The target was UPF0297 protein DSY2420, from bacteria.

Target sequence: MDRLEHTMMFKSQGGDVSPQEILQQVYVALEEKGYDPINQLVGYLMSGDPVYITSHNQARSLIRKLERYELLEELVRSYLQEK

Starting nanobody, numbered sequentially along the chain: QWQLVESGGGLVQAGGSLRLSCTASGFTISTLYLGWYRQTAGNEREWVAFIDIDDITFYADSVKGRFTISRDNAKNTVYLQMNSLKPEDTAVYYCAAVPDSDLNEAHWGQGTPVTVSS

Predicted structure:
């Protein structure tokens, strides 16, 4: 199980933040603000409208680092490879 | 009493430009998320552009490179510069001010019509 808040507090460099790391950080930010993170993320992925993603903890700026198709590809790949 | 008022719409020929304005009264926009949406008759409202409180901008793919969102907090106004307009951009344009991501609490303007003739 991925323990993002314990192991992924890396500030050593920008650049290669993975789609999984971005999704996990955005999920936590949405949850902290009291939104349903799944509903908000689906709304963003379906529409492209960034209003679905909270600005809390810079989540909106963070999700902008990737194209939506990159996020969708990661989700599909991860789901189909899950055992 | 608060409101959002859009202006700057009108008739323009394809390839032309328009600048839309949306001015808030009764509240300040500096801490709100500001977006432009558009709607044609019988269709759902479509997101166009968005500007965050730190001026980070997002654009729908259909307008990227042609439209620019900006704001002037001192004038309590958000703008949409629309260049290289196409007939497909014909719609009623609405601005919205949203507290964070709470769309149920969004404030909407009344809309300004834009017609792009071929």
């Amino acid at each position: 199980m991925d323990r993002l808040e314990h192991t992924m507090m890396f500030k050593s460099q920008g650049g290669d933040v993975s789609p999984q790391e971005i999704l996990q950080q955005v999920y936590v930010a949405l949850e902290e603000k009291g939104y349903d993170p799944i509903n908000q993320l689906v709304g963003y992925l379906m529409s492209g409208d960034p209003v679905y993603i909270t600005s809390h903890n810079q989540a909106r700026s963070l999700i902008r680092k990737l194209e939506r198709y990159e996020l969708l590809e990661e989700l599909v790949r991860s789901y189909l490879q899950e055992k | 009493q608060w409101q959002l008022v859009e202006s700057g719409g009108g008739l323009v020929q394809a390839g032309g430009s328009l600048r839309l304005s949306c001015t808030a009264s009764g509240f300040t926009i500096s801490t709100l998320y500001l977006g432009w949406y558009r709607q044609t008759a019988g269709n759902e409202r479509e997101w166009v552009a968005f500007i965050d409180i730190d001026d980070i901008t997002f654009y729908a793919d259909s307008v990227k490179g042609r439209f620019t969102i900006s704001r002037d907090n001192a004038k309590n106004t958000v703008y949409l510069q629309m260049n290289s307009l196409k007939p497909e951009d014909t719609a009623v344009y609405y601005c919205a001010a949203v507290p964070d991501s709470d769309l149920n609490e969004a404030h909407w303007g009344q809309g300004t019509p834009v017609t792009v003739s071929s």

All structures and outcomes here were computed rather than measured, so every statement about binding is a prediction.

The first variant combined Asp52Glu in the binder's CDR2 with Pro99Ile in CDR3, and predicted affinity was essentially unchanged. Glu52 kept the salt bridge that aspartate had made with target Arg60, suggesting that either acid could reach it. Pro99 had only grazed target Tyr35, and isoleucine found no lasting partner. The starting sequence remained the working design.

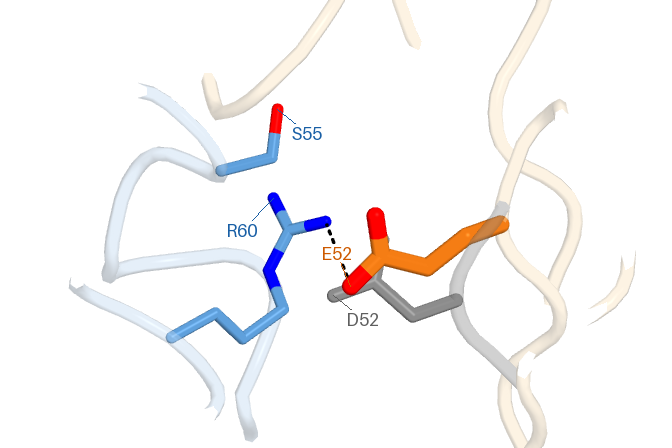
Asp52Glu beside target Ser55 and Arg60, with the old side chain gray, the new one orange and target residues blue. Dashes in these pictures mark polar contacts in a single prediction; the text counts only contacts that most of the models share.

Ser101Met, in CDR3, was computed to be unfavorable. Serine had hydrogen-bonded to target Tyr35 and Arg60 and to the backbone of Val51, Ile53 and Thr54. Methionine lay against target Tyr35, Ile53 and Thr54 without those bonds, and the binder's neighboring Asp100 also lost contacts. A small hydroxyl seemed better suited to this stretch of backbone than a long nonpolar chain.

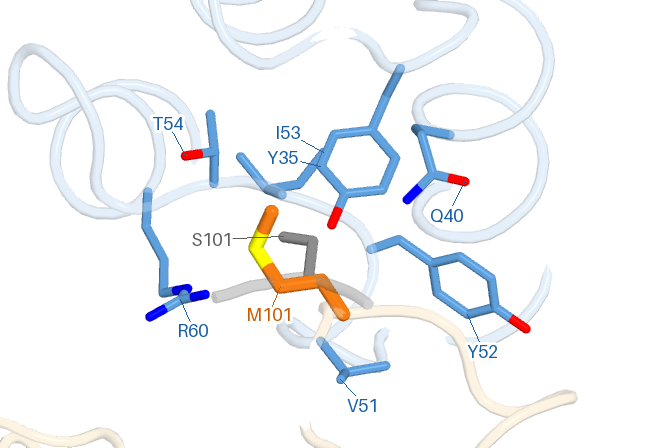
Ser101Met among target Tyr35, Val51, Ile53, Thr54 and Arg60.

Pairing Tyr33Asp in CDR1 with Ser101Tyr decreased predicted affinity. Tyr33 had rested against target Ser55 and Arg60, with a hydrogen bond to the former. Neither new residue could be placed reliably, so crowding by a ring at position 101 was only a plausible guess.

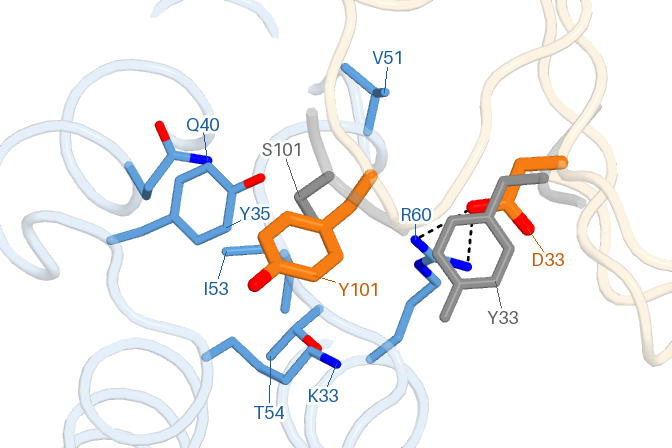
Ser101Tyr and Tyr33Asp with target residues including Tyr35, Thr54 and Arg60.

Asp100Leu, in CDR3, was predicted to destabilize the complex severely. Aspartate had formed hydrogen bonds with target Tyr35, Thr54 and Ser55. The leucine's placement was uncertain, but a hydrocarbon side chain cannot accept such bonds, which probably explained the penalty.

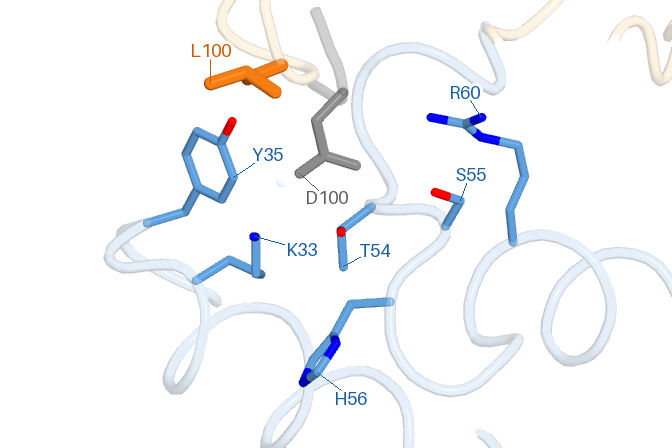
Asp100Leu near target Tyr35, Thr54, Ser55 and Arg60.

The variant carrying Asp54Glu in CDR2 and Val98Ala in CDR3 ranked worse. Binder position 54 was peripheral with either acid, whereas shortening Val98 removed a hydrophobic contact with target Val51. Binder Asp100 also lost its bonds to target Ser55. Valine may have helped seat the loop, although the two mutations were not separated.

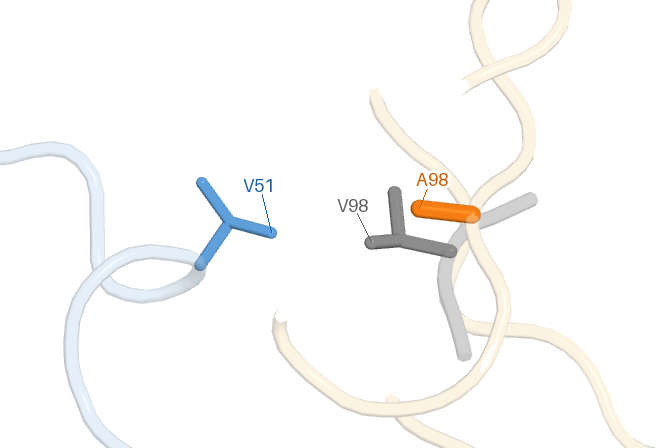
Val98Ala opposite target Val51.

Val98Ile and Leu103Tyr, both in CDR3, were together expected to reduce affinity. Both positions still met target Val51, but Tyr103 lacked leucine's contact with target Tyr52, and binder Asp100 again let go of target Ser55. The extra bulk may have shifted the loop.

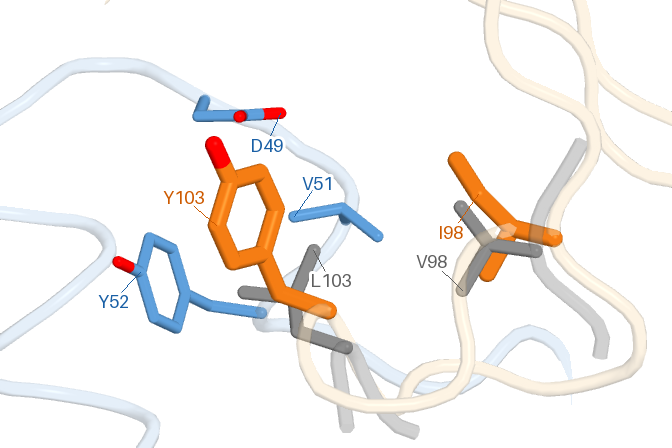
Leu103Tyr and Val98Ile with target Asp49, Val51 and Tyr52.

With Tyr33Leu and Asp52Ser, predicted affinity decreased. Leu33 still leaned on target Arg60 but could not reproduce tyrosine's hydrogen bond to target Ser55, while neutral Ser52 gave up the salt bridge to that arginine. Either loss could have mattered.

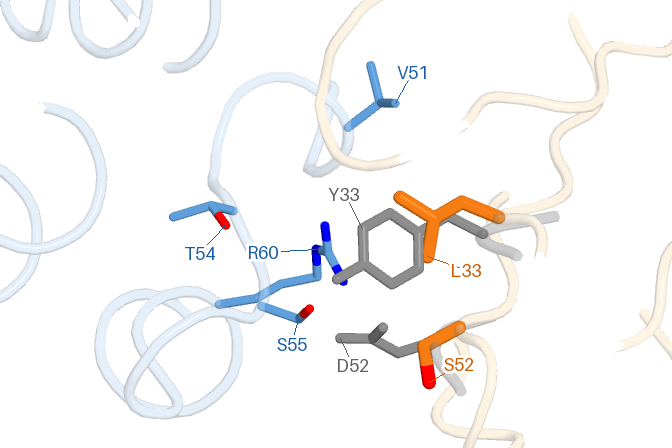
Tyr33Leu and Asp52Ser near target Ser55 and Arg60.

Phe58Pro in CDR2, together with Asp102Thr in CDR3, was computed to be unfavorable. The phenyl ring had spanned target Pro50, Arg60 and Arg64, whereas proline reached only Pro50, and the backbone of binder Thr57 lost its bond to Arg64. Thr102 made fuller contact with target Tyr35, but that apparently did not compensate.

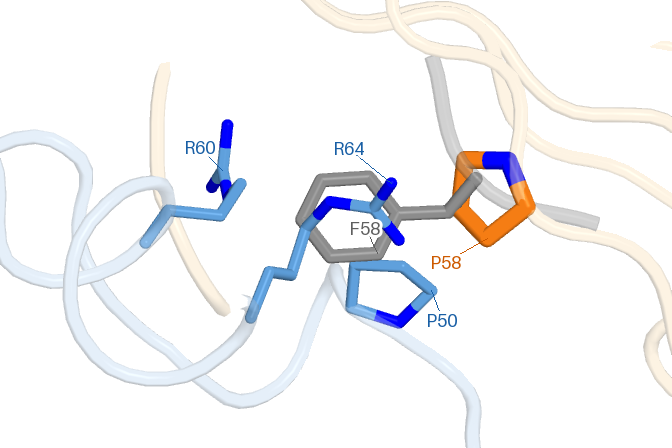
Phe58Pro facing target Pro50, Arg60 and Arg64.

Phe58Tyr and the CDR3 mutation Glu105Arg increased predicted affinity, and both entered the working design. Tyrosine preserved the ring's contacts with target Pro50, Arg60 and Arg64, residues well suited to lying against an aromatic face. Position 105 had no persistent partner before or after, and a few contacts elsewhere disappeared. The contacts therefore did not explain the gain or assign it to either mutation.

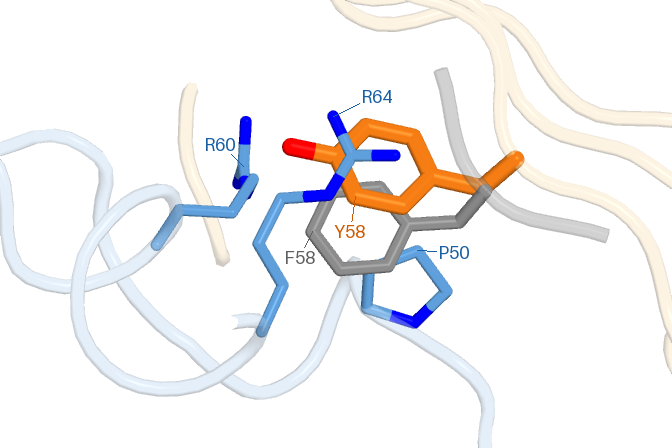
Phe58Tyr facing target Pro50, Arg60 and Arg64.

On this background, Tyr58Asn with Ser101Asn ranked far worse. Asn58 gained a hydrogen bond to target Arg64 but lost the ring's contact with Arg60. Asn101 bonded to the target backbone at Tyr52, replacing serine's bonds at Val51, Ile53 and Thr54. The new polar contacts were presumably poor substitutes for the old arrangement.

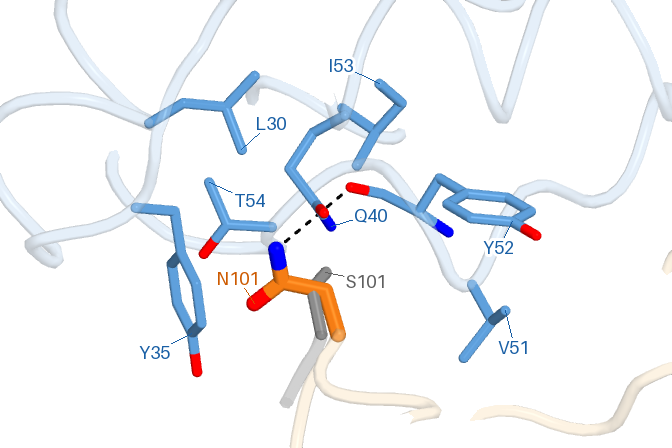
Ser101Asn amid target Tyr35, Gln40 and Val51 through Thr54.

Combining Asp52Tyr with Ser101Asn was expected to reduce affinity sharply. The model gave no trustworthy placement for either residue. Tyrosine necessarily removed the charge that had paired with target Arg60, and asparagine may have disturbed serine's hydrogen bonds, but their shares were unresolved.

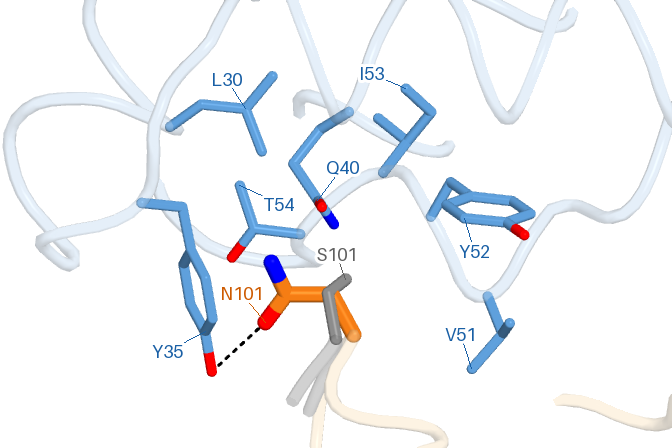
Ser101Asn with target residues including Leu30, Tyr35, Gln40 and Tyr52.

The adjacent CDR1 mutations Leu32Tyr and Tyr33Asn were predicted to stabilize the complex and were carried forward. Neither residue at position 32 engaged the target consistently. Asn33 merely brushed target Arg60, giving up tyrosine's packing and its hydrogen bond to target Ser55. Those contacts were evidently dispensable in this combination, though nothing at the interface accounted for the improvement.

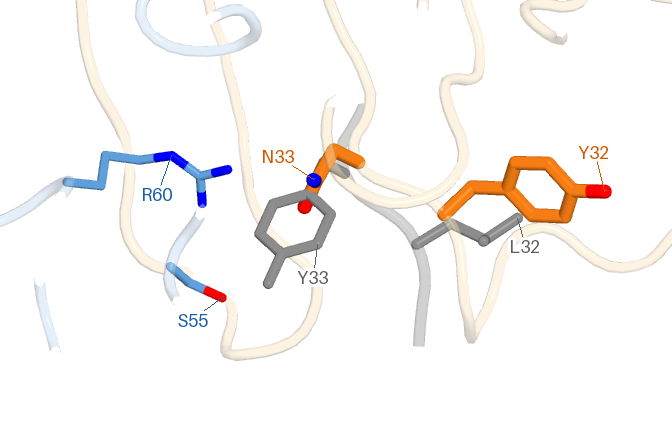
Tyr33Asn and Leu32Tyr with target Ser55 and Arg60.

Thr57Arg, in CDR2, ranked about level with the working design and was not kept. Both residues made only glancing contact with target Arg64, so the added positive charge probably lay too far out to matter.

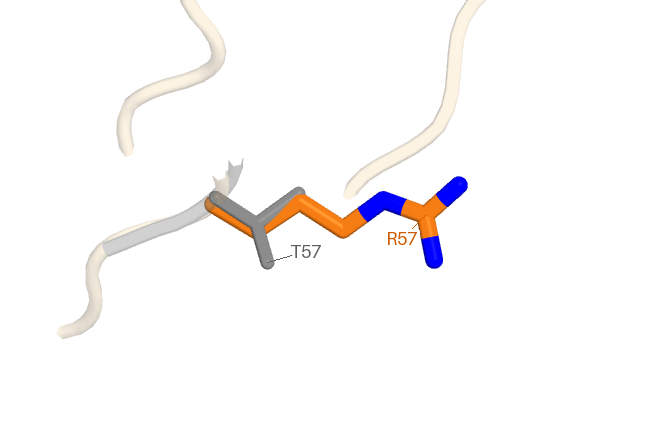
Thr57Arg, with no target residue near enough to be drawn.

Ser101Asn on its own decreased predicted affinity. Its main chain still bonded to target Tyr35 and Gln40, but one bond to the target backbone moved from Thr54 to Ile53, and contact with target Tyr52 was lost. Binder Asp100 also came away from Tyr35. Even a modestly larger polar group appeared to fit less well than serine.

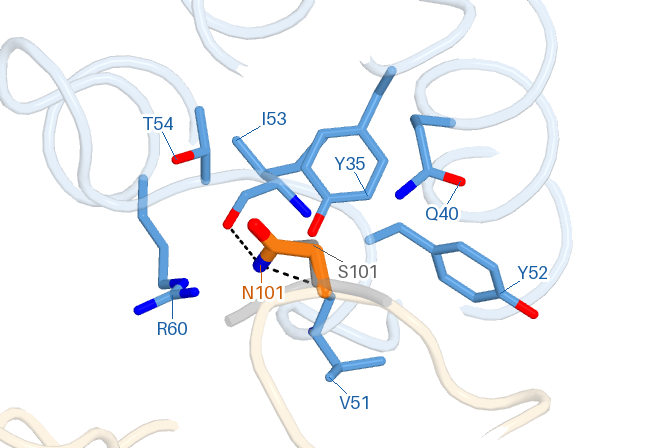
Ser101Asn beside target Tyr35, Gln40, Tyr52, Ile53 and Thr54.

Asp52Ser with Asp100Arg was predicted to destabilize the complex. The salt bridge to target Arg60 disappeared, as did the hydrogen bonds from position 100 to target Tyr35 and Thr54. Arg100 sat near target Lys33, and binder Lys64 approached target Arg64, so repulsion between like charges may have compounded the losses.

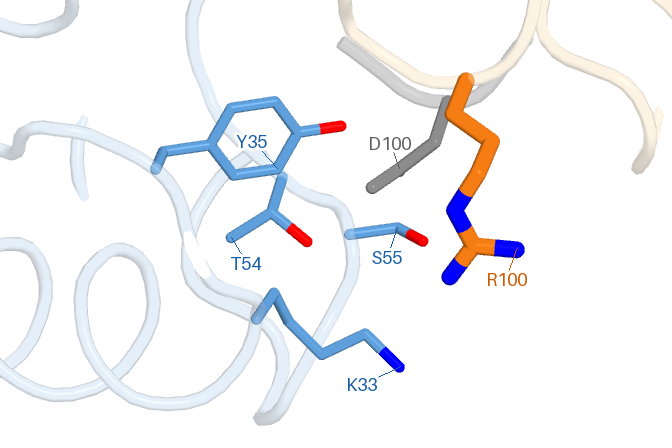
Asp100Arg near target Lys33, Tyr35, Thr54 and Ser55.

Asn33Met, in CDR1, was computed to be strongly unfavorable. Asparagine had only skimmed target Arg60, and methionine made similarly faint contact with target Ser55 and Arg60. So small a difference in contacts did not explain so large an effect.

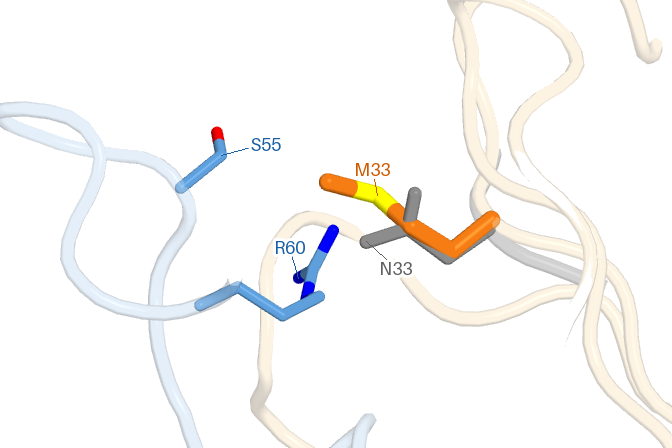
Asn33Met alongside target Ser55 and Arg60.

Pro99Glu, in CDR3, was expected to enhance affinity and joined the working design. Like proline, glutamate hardly met target Tyr35. Next door, however, binder Asp100 recovered its packing against target Thr54 and its hydrogen bonds to Ser55. The benefit may thus have been indirect, through the seating of the loop. Removing proline was perhaps not enough by itself, since the earlier variant containing Pro99Ile had been neutral.

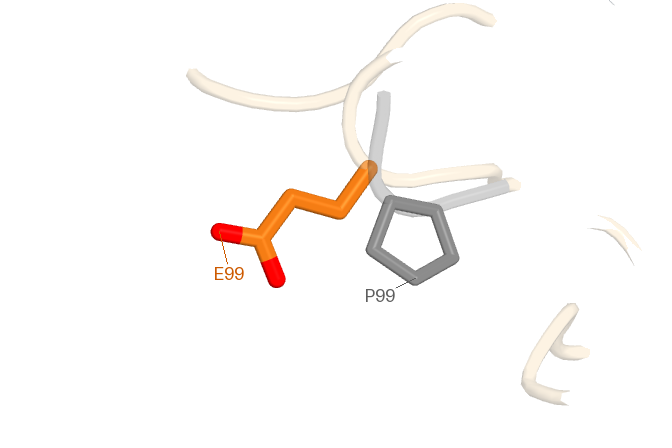
Pro99Glu, with no target residue within drawing distance.

Asp100Gln with Ser101Leu decreased predicted affinity steeply. Gln100 lost aspartate's hydrogen bonds to target Tyr35, Thr54 and Ser55. Leu101 touched target Tyr35 and the whole stretch from Val51 to Thr54, but made none of serine's bonds to that backbone, and binder Asp61 came close to the like-charged target Glu67. Broader packing apparently could not replace the polar network.

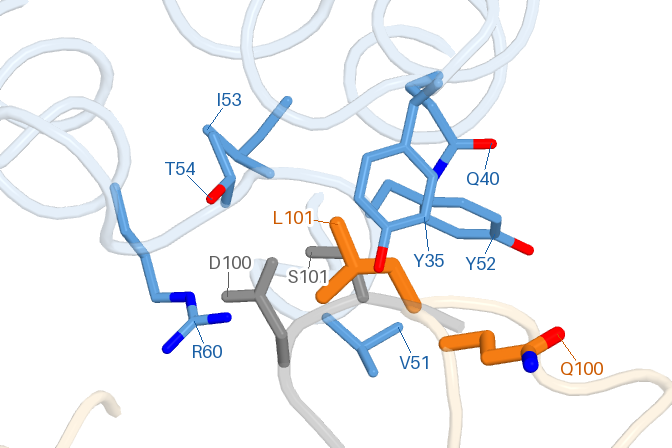
Ser101Leu and Asp100Gln among target Tyr35, Gln40 and Val51 through Thr54.

The best design overall carried Leu32Tyr, Tyr33Asn, Phe58Tyr, Pro99Glu and Glu105Arg. It ranked far better than the starting nanobody, and its interface was predicted with confidence.

Final sequence: QWQLVESGGGLVQAGGSLRLSCTASGFTISTYNLGWYRQTAGNEREWVAFIDIDDITYYADSVKGRFTISRDNAKNTVYLQMNSLKPEDTAVYYCAAVEDSDLNRAHWGQGTPVTVSS

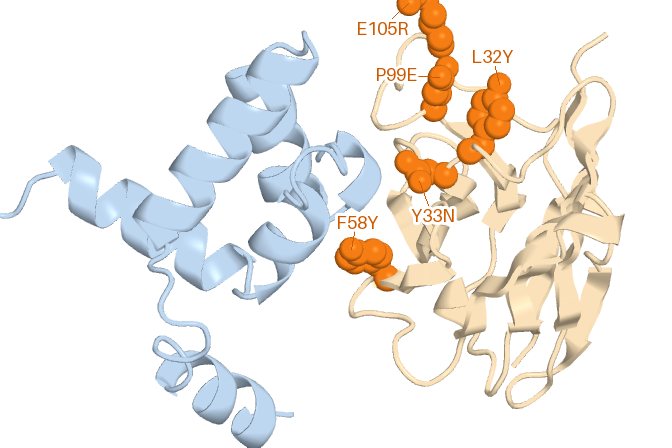
The whole final complex, with the target pale blue, the binder pale orange and side chains that differ from the start as orange spheres.

Taken together, the predictions favored a compact, polar CDR3 tip: Asp100 to hydrogen-bond with target Tyr35, Thr54 and Ser55, and Ser101 to engage the target backbone at Val51, Ile53 and Thr54. Beside it they favored medium-sized aliphatic residues, Val98 and Leu103, over target Val51 and Tyr52, and an aromatic ring at binder position 58 across target Pro50, Arg60 and Arg64. Binder Tyr37, Trp47 and Phe50 covered target Gly48 through Val51, but were never varied. An acid at binder position 52 looked worth keeping, although it was never changed alone and its salt bridge was not among the final contacts.

The predicted gains came with this core preserved, through a conservative ring change and mutations at the margins, where the favored binder residues were Tyr32, Asn33, Glu99 and Arg105. The predictions argued against enlarging Ser101, replacing Asp100 with a neutral or positive residue, or putting methionine at position 33. On the weaker evidence of paired mutations, they also disfavored removing the aromatic ring at position 58 or resizing Val98 and Leu103.